# Editing a minibinder against an iron-dependent repressor protein

The target was the iron-dependent repressor DNA-binding domain protein from Oscillospiraceae.

Target sequence: MELSQTACRYLLTIYELGGGLDAVRSVDVSRRLNVAASSVAHMLGILDREGMIERRRYGRVRLTPDGLRSANRLYTDRMLLETYLREHLGVDGDTARLDADRCLCCLSPTTRELMNEMVLSGTPMPSVLFRQAMCS

Starting binder sequence: MSVEEQFEEALELADRITEAAKAGRLPPDITEGQQENFFIFLENVKWQGLPPEKQEELRRRIEKILQ

Computed backbone of the complex, before any changes:
Amino acid sequence: MELSQTACRYLLTIYELGGGLDAVRSVDVSRRLNVAASSVAHMLGILDREGMIERRRYGRVRLTPDGLRSANRLYTDRMLLETYLREHLGVDGDTARLDADRCLCCLSPTTRELMNEMVLSGTPMPSVLFRQAMCS
Amino acid sequence: MSVEEQFEEALELADRITEAAKAGRLPPDITEGQQENFFIFLENVKWQGLPPEKQEELRRRIEKILQ
Repeated sequence: MELSQTACRYLLTIYELGGGLDAVRSVDVSRRLNVAASSVAHMLGILDREGMIERRRYGRVRLTPDGLRSANRLYTDRMLLETYLREHLGVDGDTARLDADRCLCCLSPTTRELMNEMVLSGTPMPSVLFRQAMCS
Repeated sequence: MSVEEQFEEALELADRITEAAKAGRLPPDITEGQQENFFIFLENVKWQGLPPEKQEELRRRIEKILQ
């Protein structure tokens, strides 16, 4: 499933606040993302309609099974992006975590897959090898 | 893509992550965070209500990945 940038941020926030499985308060989402309660209510309504979250008692929300699957994958992809920034670009750990968090859903799925390949084993060709392939 | 196929893709990725970690290609703090994420993956498999045989297959494969 392809998520909007904002939906991605919300799903990951709910995932982290609830340790993956627990219902979380919408006020805590508002606080973590530093956005107005009305904006949170609006986006949670969209996610509810998309089947990604469900309402719980006392102003809480929880990821549905589909939402959990999506958030679990996004969490993994953010971890790999953080690793790319640290190991391939030399970004310090705190900055890499912040940048990965900010940038994950701005990147196309294709770009993320290529970066994942670099981290895991099958890196894209180095620029030297790329130039050689292009010049033939 | 079906829910089952999505779990298969996620498991293949988890296997690749674990192999990279065993080879020393991932920082230790990244590897530890991913282990926790695998347990949440197992809970999601149960929650999705896949056929019991499929749930057990995925559980066995994840347990093999985790040792």

All structures and changes in binding described here were computed, and none has been measured in an experiment.

## Trial 1: Phe41Ala

Phe41Ala removed a ring from the binder's second helix, where it had only grazed target Asn72. Computed binding went down sharply, and the edit was dropped. The binder could no longer be placed reliably on the target, a loss that so slight a contact did not explain.

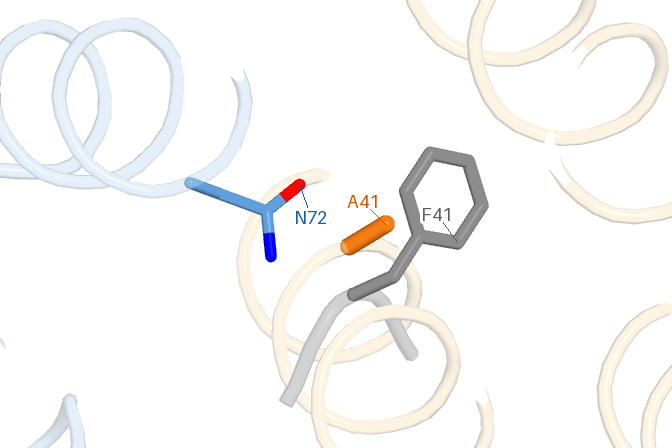
Phe41Ala beside target Asn72, with the old side chain gray, the new one orange and the target residue blue. Dashes in these pictures mark polar contacts in a single prediction; the description keeps to bonds found in a majority of the models.

## Trial 2: Ala20Arg, Ile30Thr and Asn44Ser

Binder Ala20, in the first helix, rested on target Leu120. In the second, Ile30 touched target Met79, and Asn44 hydrogen-bonded to the backbone of target Pro65. The variant ranked far worse than the start and was discarded. No trustworthy bound arrangement emerged, though making two nonpolar contacts polar may have contributed.

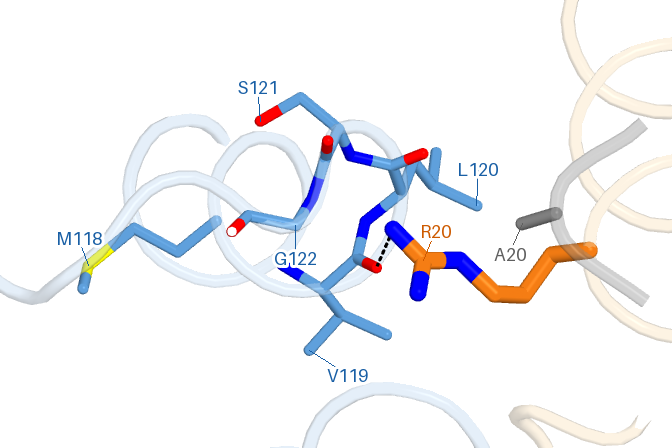
Ala20Arg beside the target stretch from Met118 to Gly122.

## Trial 3: Val3Ala, Leu26Phe and Gln48Lys

Binder Val3 lay against target Arg69, loop residue Leu26 brushed target Thr83 and Val119, and Gln48 touched target Pro65 and hydrogen-bonded to Asp66. Predicted binding was much weaker, so the starting design stayed. The modeled complex was too uncertain to suggest which edit was responsible.

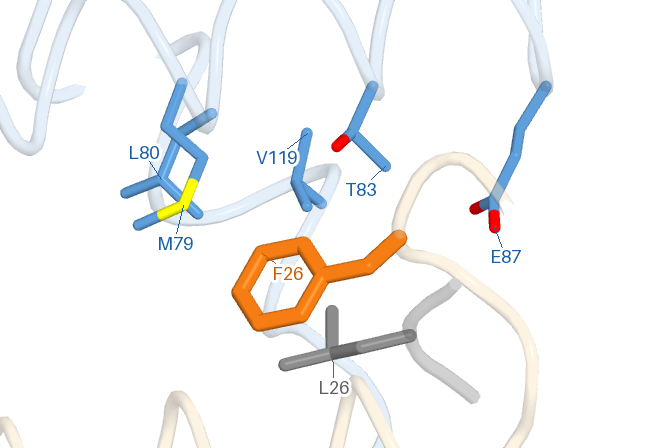
Leu26Phe among target Met79, Leu80, Thr83, Glu87 and Val119.

## Trial 4: Gln34Leu and Phe41Ala

In the binder's second helix, Gln34 hydrogen-bonded to target Thr76, while Phe41 grazed target Asn72. With both edits the binder was predicted to bind better, and it became the best design so far. Leu34 settled against target Thr76 and Met79. Because Phe41Ala alone had ranked far worse, the gain pointed to leucine, whose nonpolar side chain probably suited this patch better than an amide.

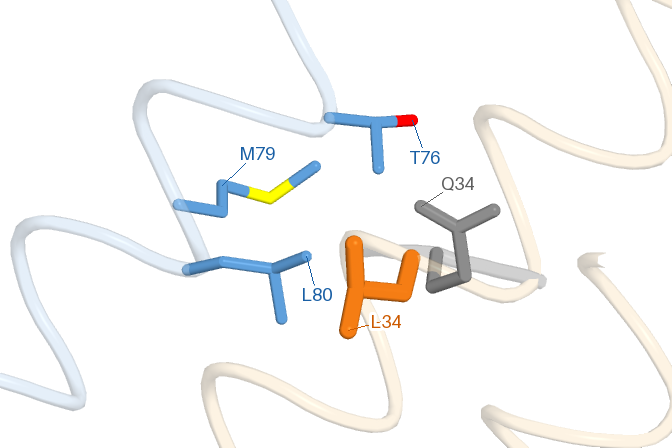
Gln34Leu facing target Thr76, Met79 and Leu80.

## Trial 5: Gln6Glu, Gly33Ala and Ala41Leu

Binder Gln6, Gly33 and Ala41 made only glancing contact with target Arg69, Met79 and Asn72, respectively. Computed binding went up, and all three edits were carried forward. Glu6 formed a salt bridge with target Arg69, Leu41 packed against target Asn72, and Ala33 remained marginal. Charge pairing, fuller packing or alanine's steadying of the helix could each have helped.

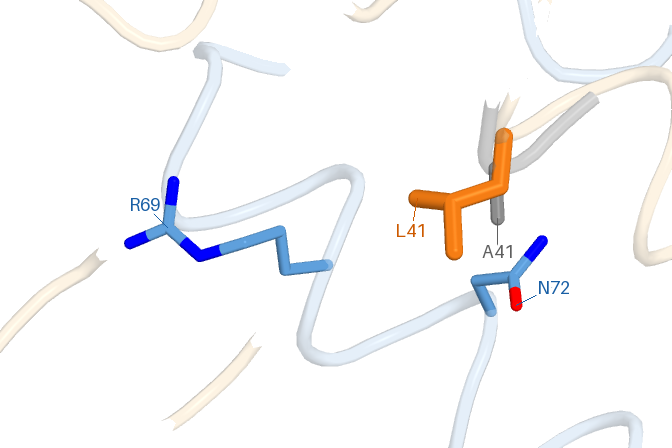
Ala41Leu near target Arg69 and Asn72.

## Trial 6: Leu34Arg

Leu34Arg put a charge where the binder's leucine had covered target Thr76 and Met79. The variant ranked far worse than the best design so far. Arg34 hydrogen-bonded to target Asn72 and Thr76 but stopped packing against Met79. The new bonds probably could not repay the lost nonpolar contact and the cost of partly burying a charge.

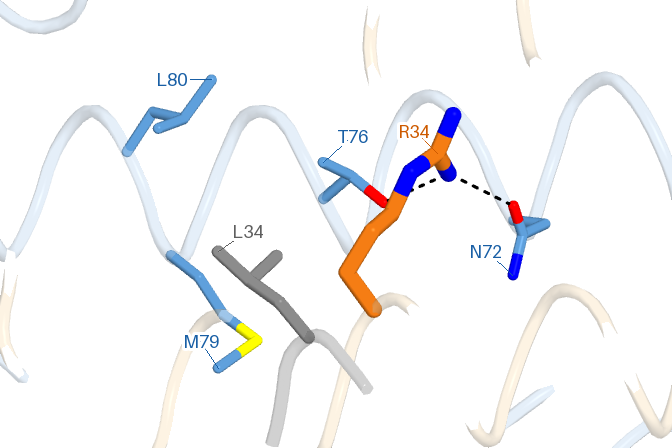
Leu34Arg with target Asn72, Thr76, Met79 and Leu80.

## Trial 7: Asn37Phe

Asn37, midway along the binder's second helix, hydrogen-bonded to target Tyr15, Asn72 and Thr76. With Asn37Phe, predicted binding was far weaker. The ring touched target Tyr15, Leu68, Ala71, Asn72 and Tyr75, but the hydrogen bonds were gone. An amide both donates and accepts such bonds, and added packing apparently could not replace them.

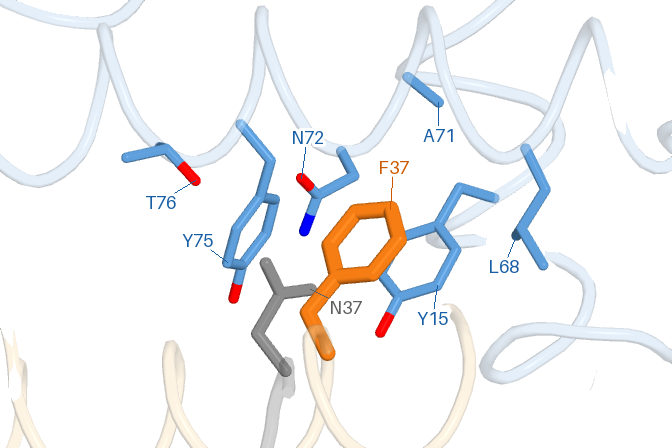
Asn37Phe amid target Tyr15, Leu68, Ala71, Asn72, Tyr75 and Thr76.

## Trial 8: Val3Gln, Asn37Met and Asn44Leu

Binder Val3 touched target Arg69, Asn37 held its polar network, and Asn44 lay against target Leu21 and Leu68. The edited protein was expected to be a much weaker binder. Gln3 drew back from target Arg69, Leu44 met target Leu68 and Arg69, and Met37 hydrogen-bonded only through its backbone. Losing the amide at 37 was a plausible cause, though it was not isolated here.

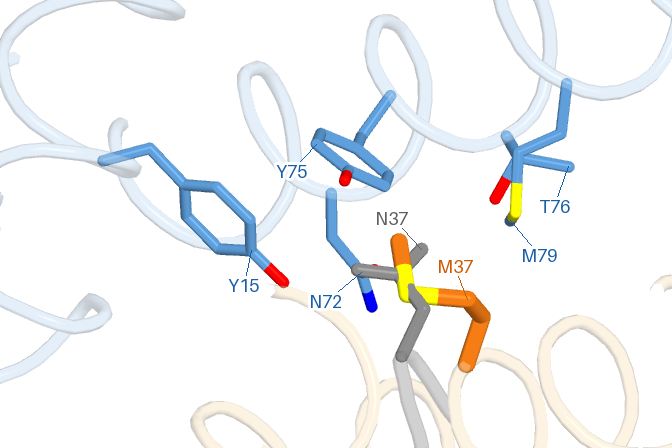
Asn37Met near target Tyr15, Asn72, Tyr75 and Thr76.

## Trial 9: Arg25Gln, Leu26Ile and Leu34Met

In the binder's loop, Arg25 hydrogen-bonded to the backbone of target Leu120 and Leu26 skimmed target Thr83, while helical Leu34 covered target Thr76 and Met79. Computed binding was essentially unchanged, and the edits were not kept. Gln25 bonded to the backbone of target Val119, Ile26 pressed on target Thr83, and Met34 reached target Met79 and Leu80. Each replacement seemed to preserve the kind of interaction it inherited.

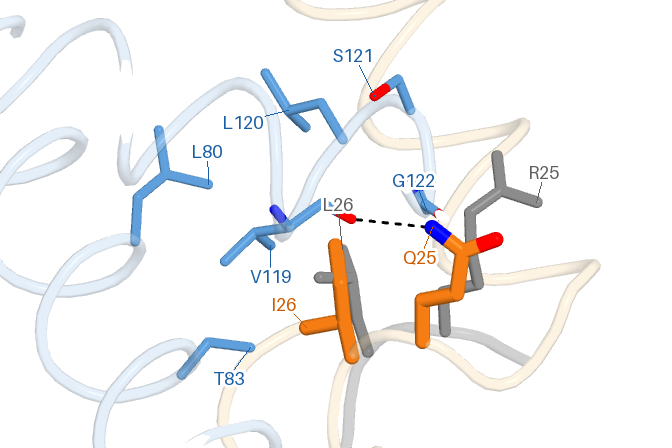
Arg25Gln and Leu26Ile near target Thr83, Val119 and Leu120.

## Trial 10: Glu6Asp

Glu6Asp shortened the acid in the binder's first helix that paired with target Arg69. The variant ranked about the same, so Glu6 stayed. Asp6 also formed the salt bridge, suggesting that the flexible arginine could accommodate either length.

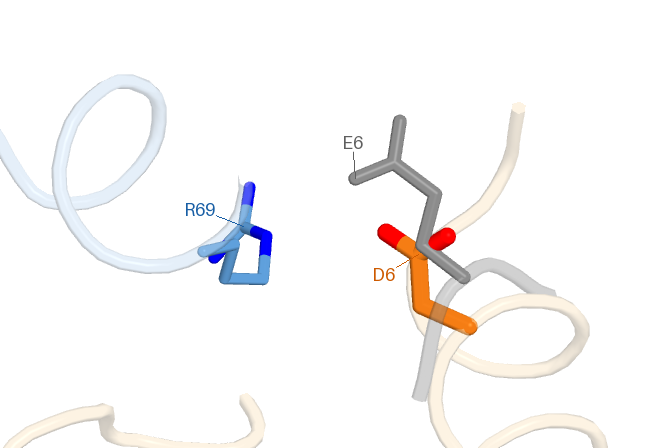
Glu6Asp opposite target Arg69.

## Trial 11: Glu6Arg, Arg16Val and Asp29Val

Binder Glu6, Arg16 and Asp29 formed salt bridges with target Arg69, Glu117 and Arg86, respectively. The variant was predicted to bind far worse. Arg6 paired with target Asp66 but sat near the positive Arg69, Val16 retained only contact with target Leu120, and Val29 scarcely reached target Arg86. Poorer charge matching probably mattered, although no single edit could be blamed.

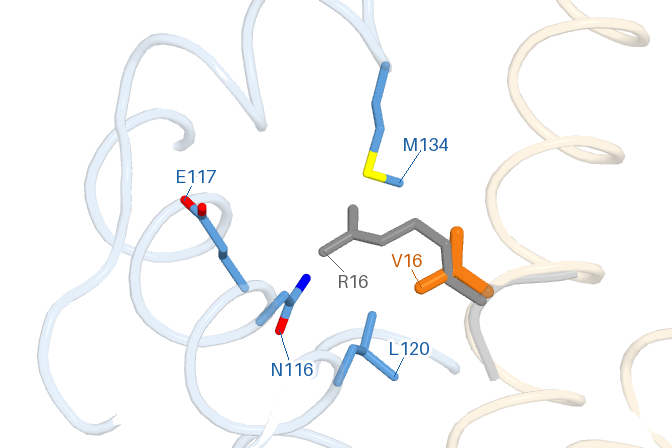
Arg16Val near target Asn116, Glu117, Leu120 and Met134.

## Trial 12: Glu9Tyr, Asn37Asp and Ile40Met

Binder Glu9 brushed target Arg73, Asn37 bonded to target Tyr15, Asn72 and Thr76, and Ile40 leaned on that same tyrosine. Computed binding fell steeply. Tyr9 packed against target Arg73 and Met40 extended to the target's Gly19–Leu21 loop, but the Asp37 side chain hydrogen-bonded only to target Tyr15. Aspartate lacks the amide's donor group and adds a charge, which may have outweighed the extra packing.

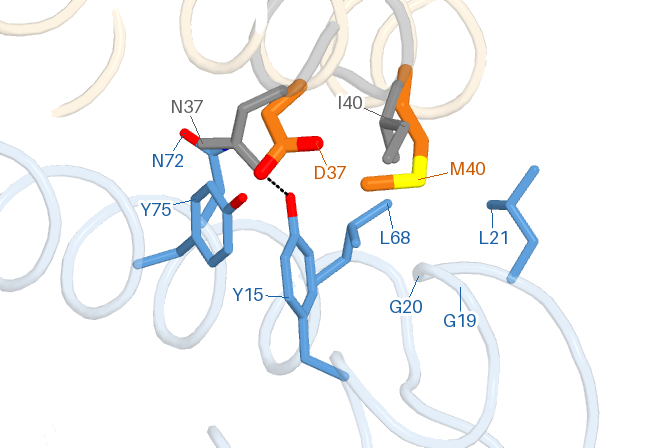
Asn37Asp and Ile40Met with target Tyr15, Gly19, Gly20, Leu21 and Asn72.

## Trial 13: Arg25Tyr, Leu26Pro and Leu34Ile

Binder Arg25 bonded to the backbone of target Leu120, Leu26 lightly touched target Thr83, and Leu34 rested on target Thr76 and Met79. This combination ranked far worse. Tyr25 lay against target Thr83, Glu87 and Val119 without a hydrogen bond, Pro26 met target Thr83, and Ile34 kept only target Met79. The lost bond, a proline-constrained loop or isoleucine's branching near the backbone could each have been costly.

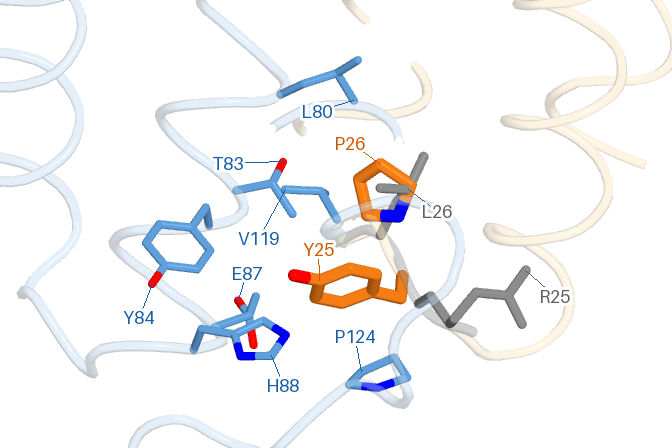
Arg25Tyr and Leu26Pro near target Thr83, Glu87 and Val119.

## Trial 14: Arg16Glu, Arg25Met and Leu34Val

Binder Arg16 paired with target Glu117, Arg25 bonded to the target backbone at Leu120, and Leu34 spanned target Thr76 and Met79. Predicted binding was weaker. Glu16 lost the salt bridge, Met25 touched target Ser121 and Gly122 without hydrogen bonding, and Val34 reached only target Met79. Each position gave up an interaction, so the cost may have been shared.

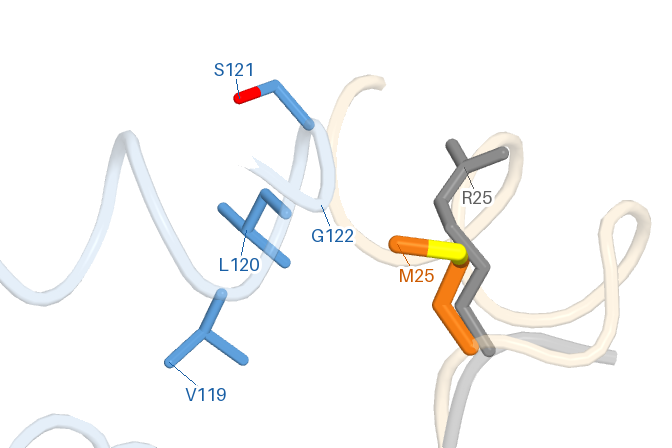
Arg25Met beside target Val119, Leu120, Ser121 and Gly122.

## Trial 15: Glu6Tyr

Glu6Tyr replaced the binder's salt-bridge partner for target Arg69 with an aromatic ring. Computed binding held roughly level, and the edit was not adopted. Tyr6 lay along target Arg69 and hydrogen-bonded to its backbone, suggesting that this site did not require a negative charge.

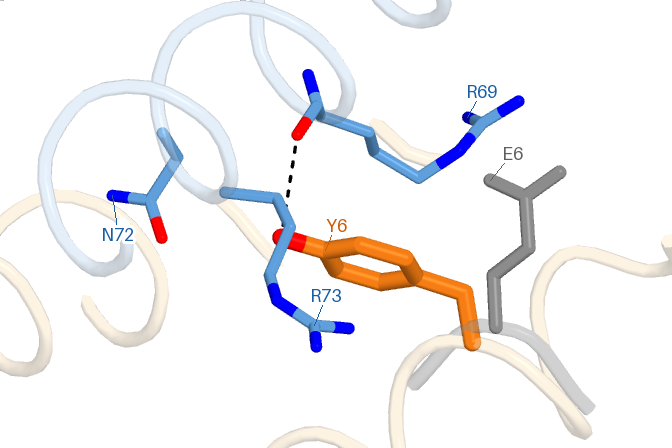
Glu6Tyr near target Arg69, Asn72 and Arg73.

## Trial 16: Ile40Tyr and Leu41Ile

Neighbors in the binder's second helix, Ile40 and Leu41 touched target Tyr15 and Asn72, respectively. The variant was expected to be a far weaker binder. Ile41 still met target Asn72, whereas Tyr40 left target Tyr15 for Leu21 and a hydrogen bond to the Gly19 backbone. The ring may have fitted poorly, or isoleucine may have suited the helix less well than leucine.

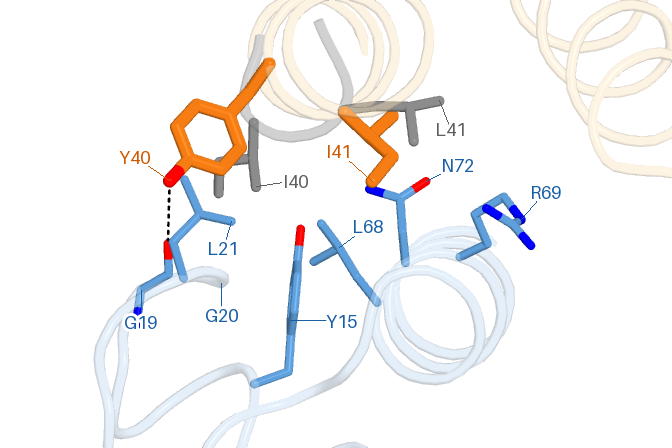
Ile40Tyr and Leu41Ile with target Tyr15, Gly19, Leu21 and Asn72.

## Trial 17: Leu13Glu and Phe38Glu

Leu13, in the binder's first helix, packed against target Arg73 and Thr76, and Phe38, in the second, just reached that threonine. The pair of edits ranked worse. Glu13 traded its packing for a salt bridge with target Arg73, while Glu38 stayed peripheral. Replacing two hydrophobic residues with acids may have loosened the interface or the binder's own core.

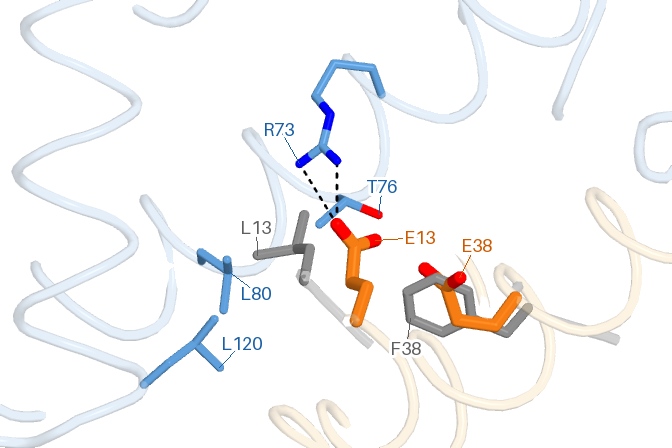
Leu13Glu and Phe38Glu near target Arg73, Thr76, Leu80 and Leu120.

## Trial 18: Trp47Arg

Late in the binder's second helix, Trp47 made only faint contact with target Leu21 and Pro65. With Trp47Arg the binder was predicted to bind far better, and it became the best design so far. Arg47 itself merely brushed target Leu21. Elsewhere, binder Met1, Arg16 and Arg25 gained contacts with target Arg69, Ser121 and Gly122, respectively, while binder Glu6 lost its salt bridge. These shifts did not clearly explain the gain, though arginine may have suited an exposed edge better than a large aromatic group.

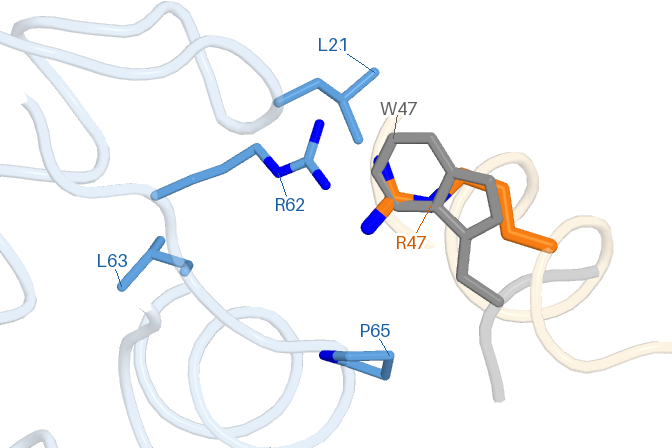
Trp47Arg near target Leu21, Arg62, Leu63 and Pro65.

## Trial 19: Ala33Met

Ala33Met lengthened a side chain in the binder's second helix that had hardly reached target Met79. Predicted binding stayed about the same, so Ala33 was retained. Met33 did pack against target Met79, but more cover apparently added little on a residue already served by binder Ile30 and Leu34.

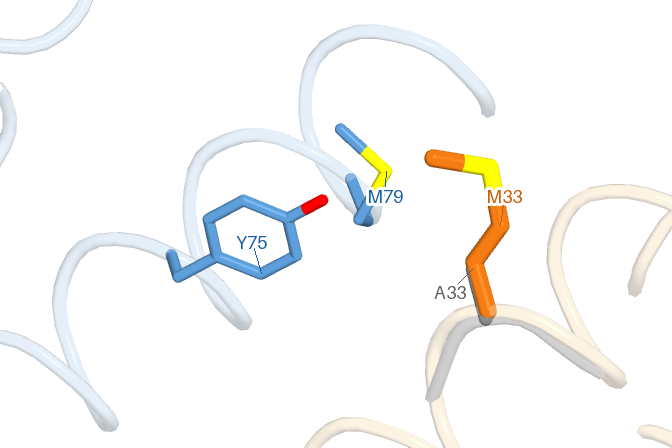
Ala33Met beside target Tyr75 and Met79.

## The final design

The best design overall came from trial 18 and ranked far better than the start, with a confidently modeled interface. Its net edits were Gln6Glu, Gly33Ala, Gln34Leu, Phe41Leu and Trp47Arg.

Final binder sequence: MSVEEEFEEALELADRITEAAKAGRLPPDITEALQENFFILLENVKRQGLPPEKQEELRRRIEKILQ

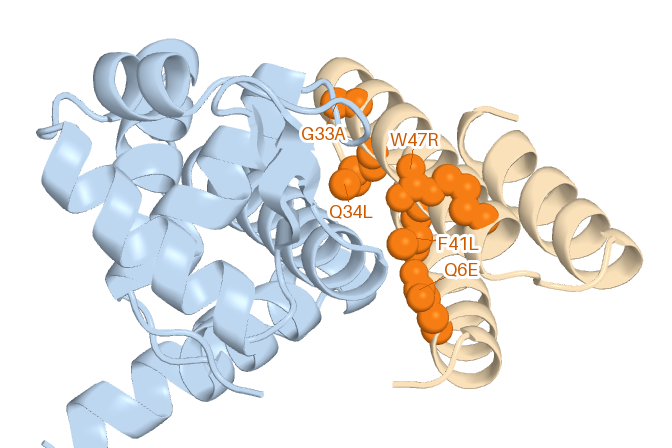
The final complex, with the target pale blue, the binder pale orange and side chains that differ from the start as orange spheres.

## What this target wants from a binder

The predictions favored a polar anchor flanked by nonpolar side chains along the binder's second helix. Asn37 supplied the anchor, bonding to target Tyr15, Asn72 and Thr76, and every variant that replaced it ranked far worse. Position 34 favored leucine against target Thr76 and Met79; methionine was tolerated in one combination, whereas arginine was strongly disfavored. Binder Ile30, Ile40 and Leu41 extended the packing to target Met79, Tyr15 and Asn72, respectively.

Around this center, the favored designs paired binder Arg16 with target Glu117 and binder Asp29 with target Arg86, kept a hydrogen-bond donor at binder position 25, and left positions 13 and 38 hydrophobic. These preferences rested on combined edits and were less certain. Binder position 6 accepted glutamate, aspartate or tyrosine, position 33 accepted alanine or methionine, and position 47 strongly favored arginine over tryptophan despite little direct contact.

Above all, the predictions argued against swapping chemistry at the center, whether by trading the anchor's hydrogen bonds for bulk or by trading nonpolar packing on target Met79 for a charge.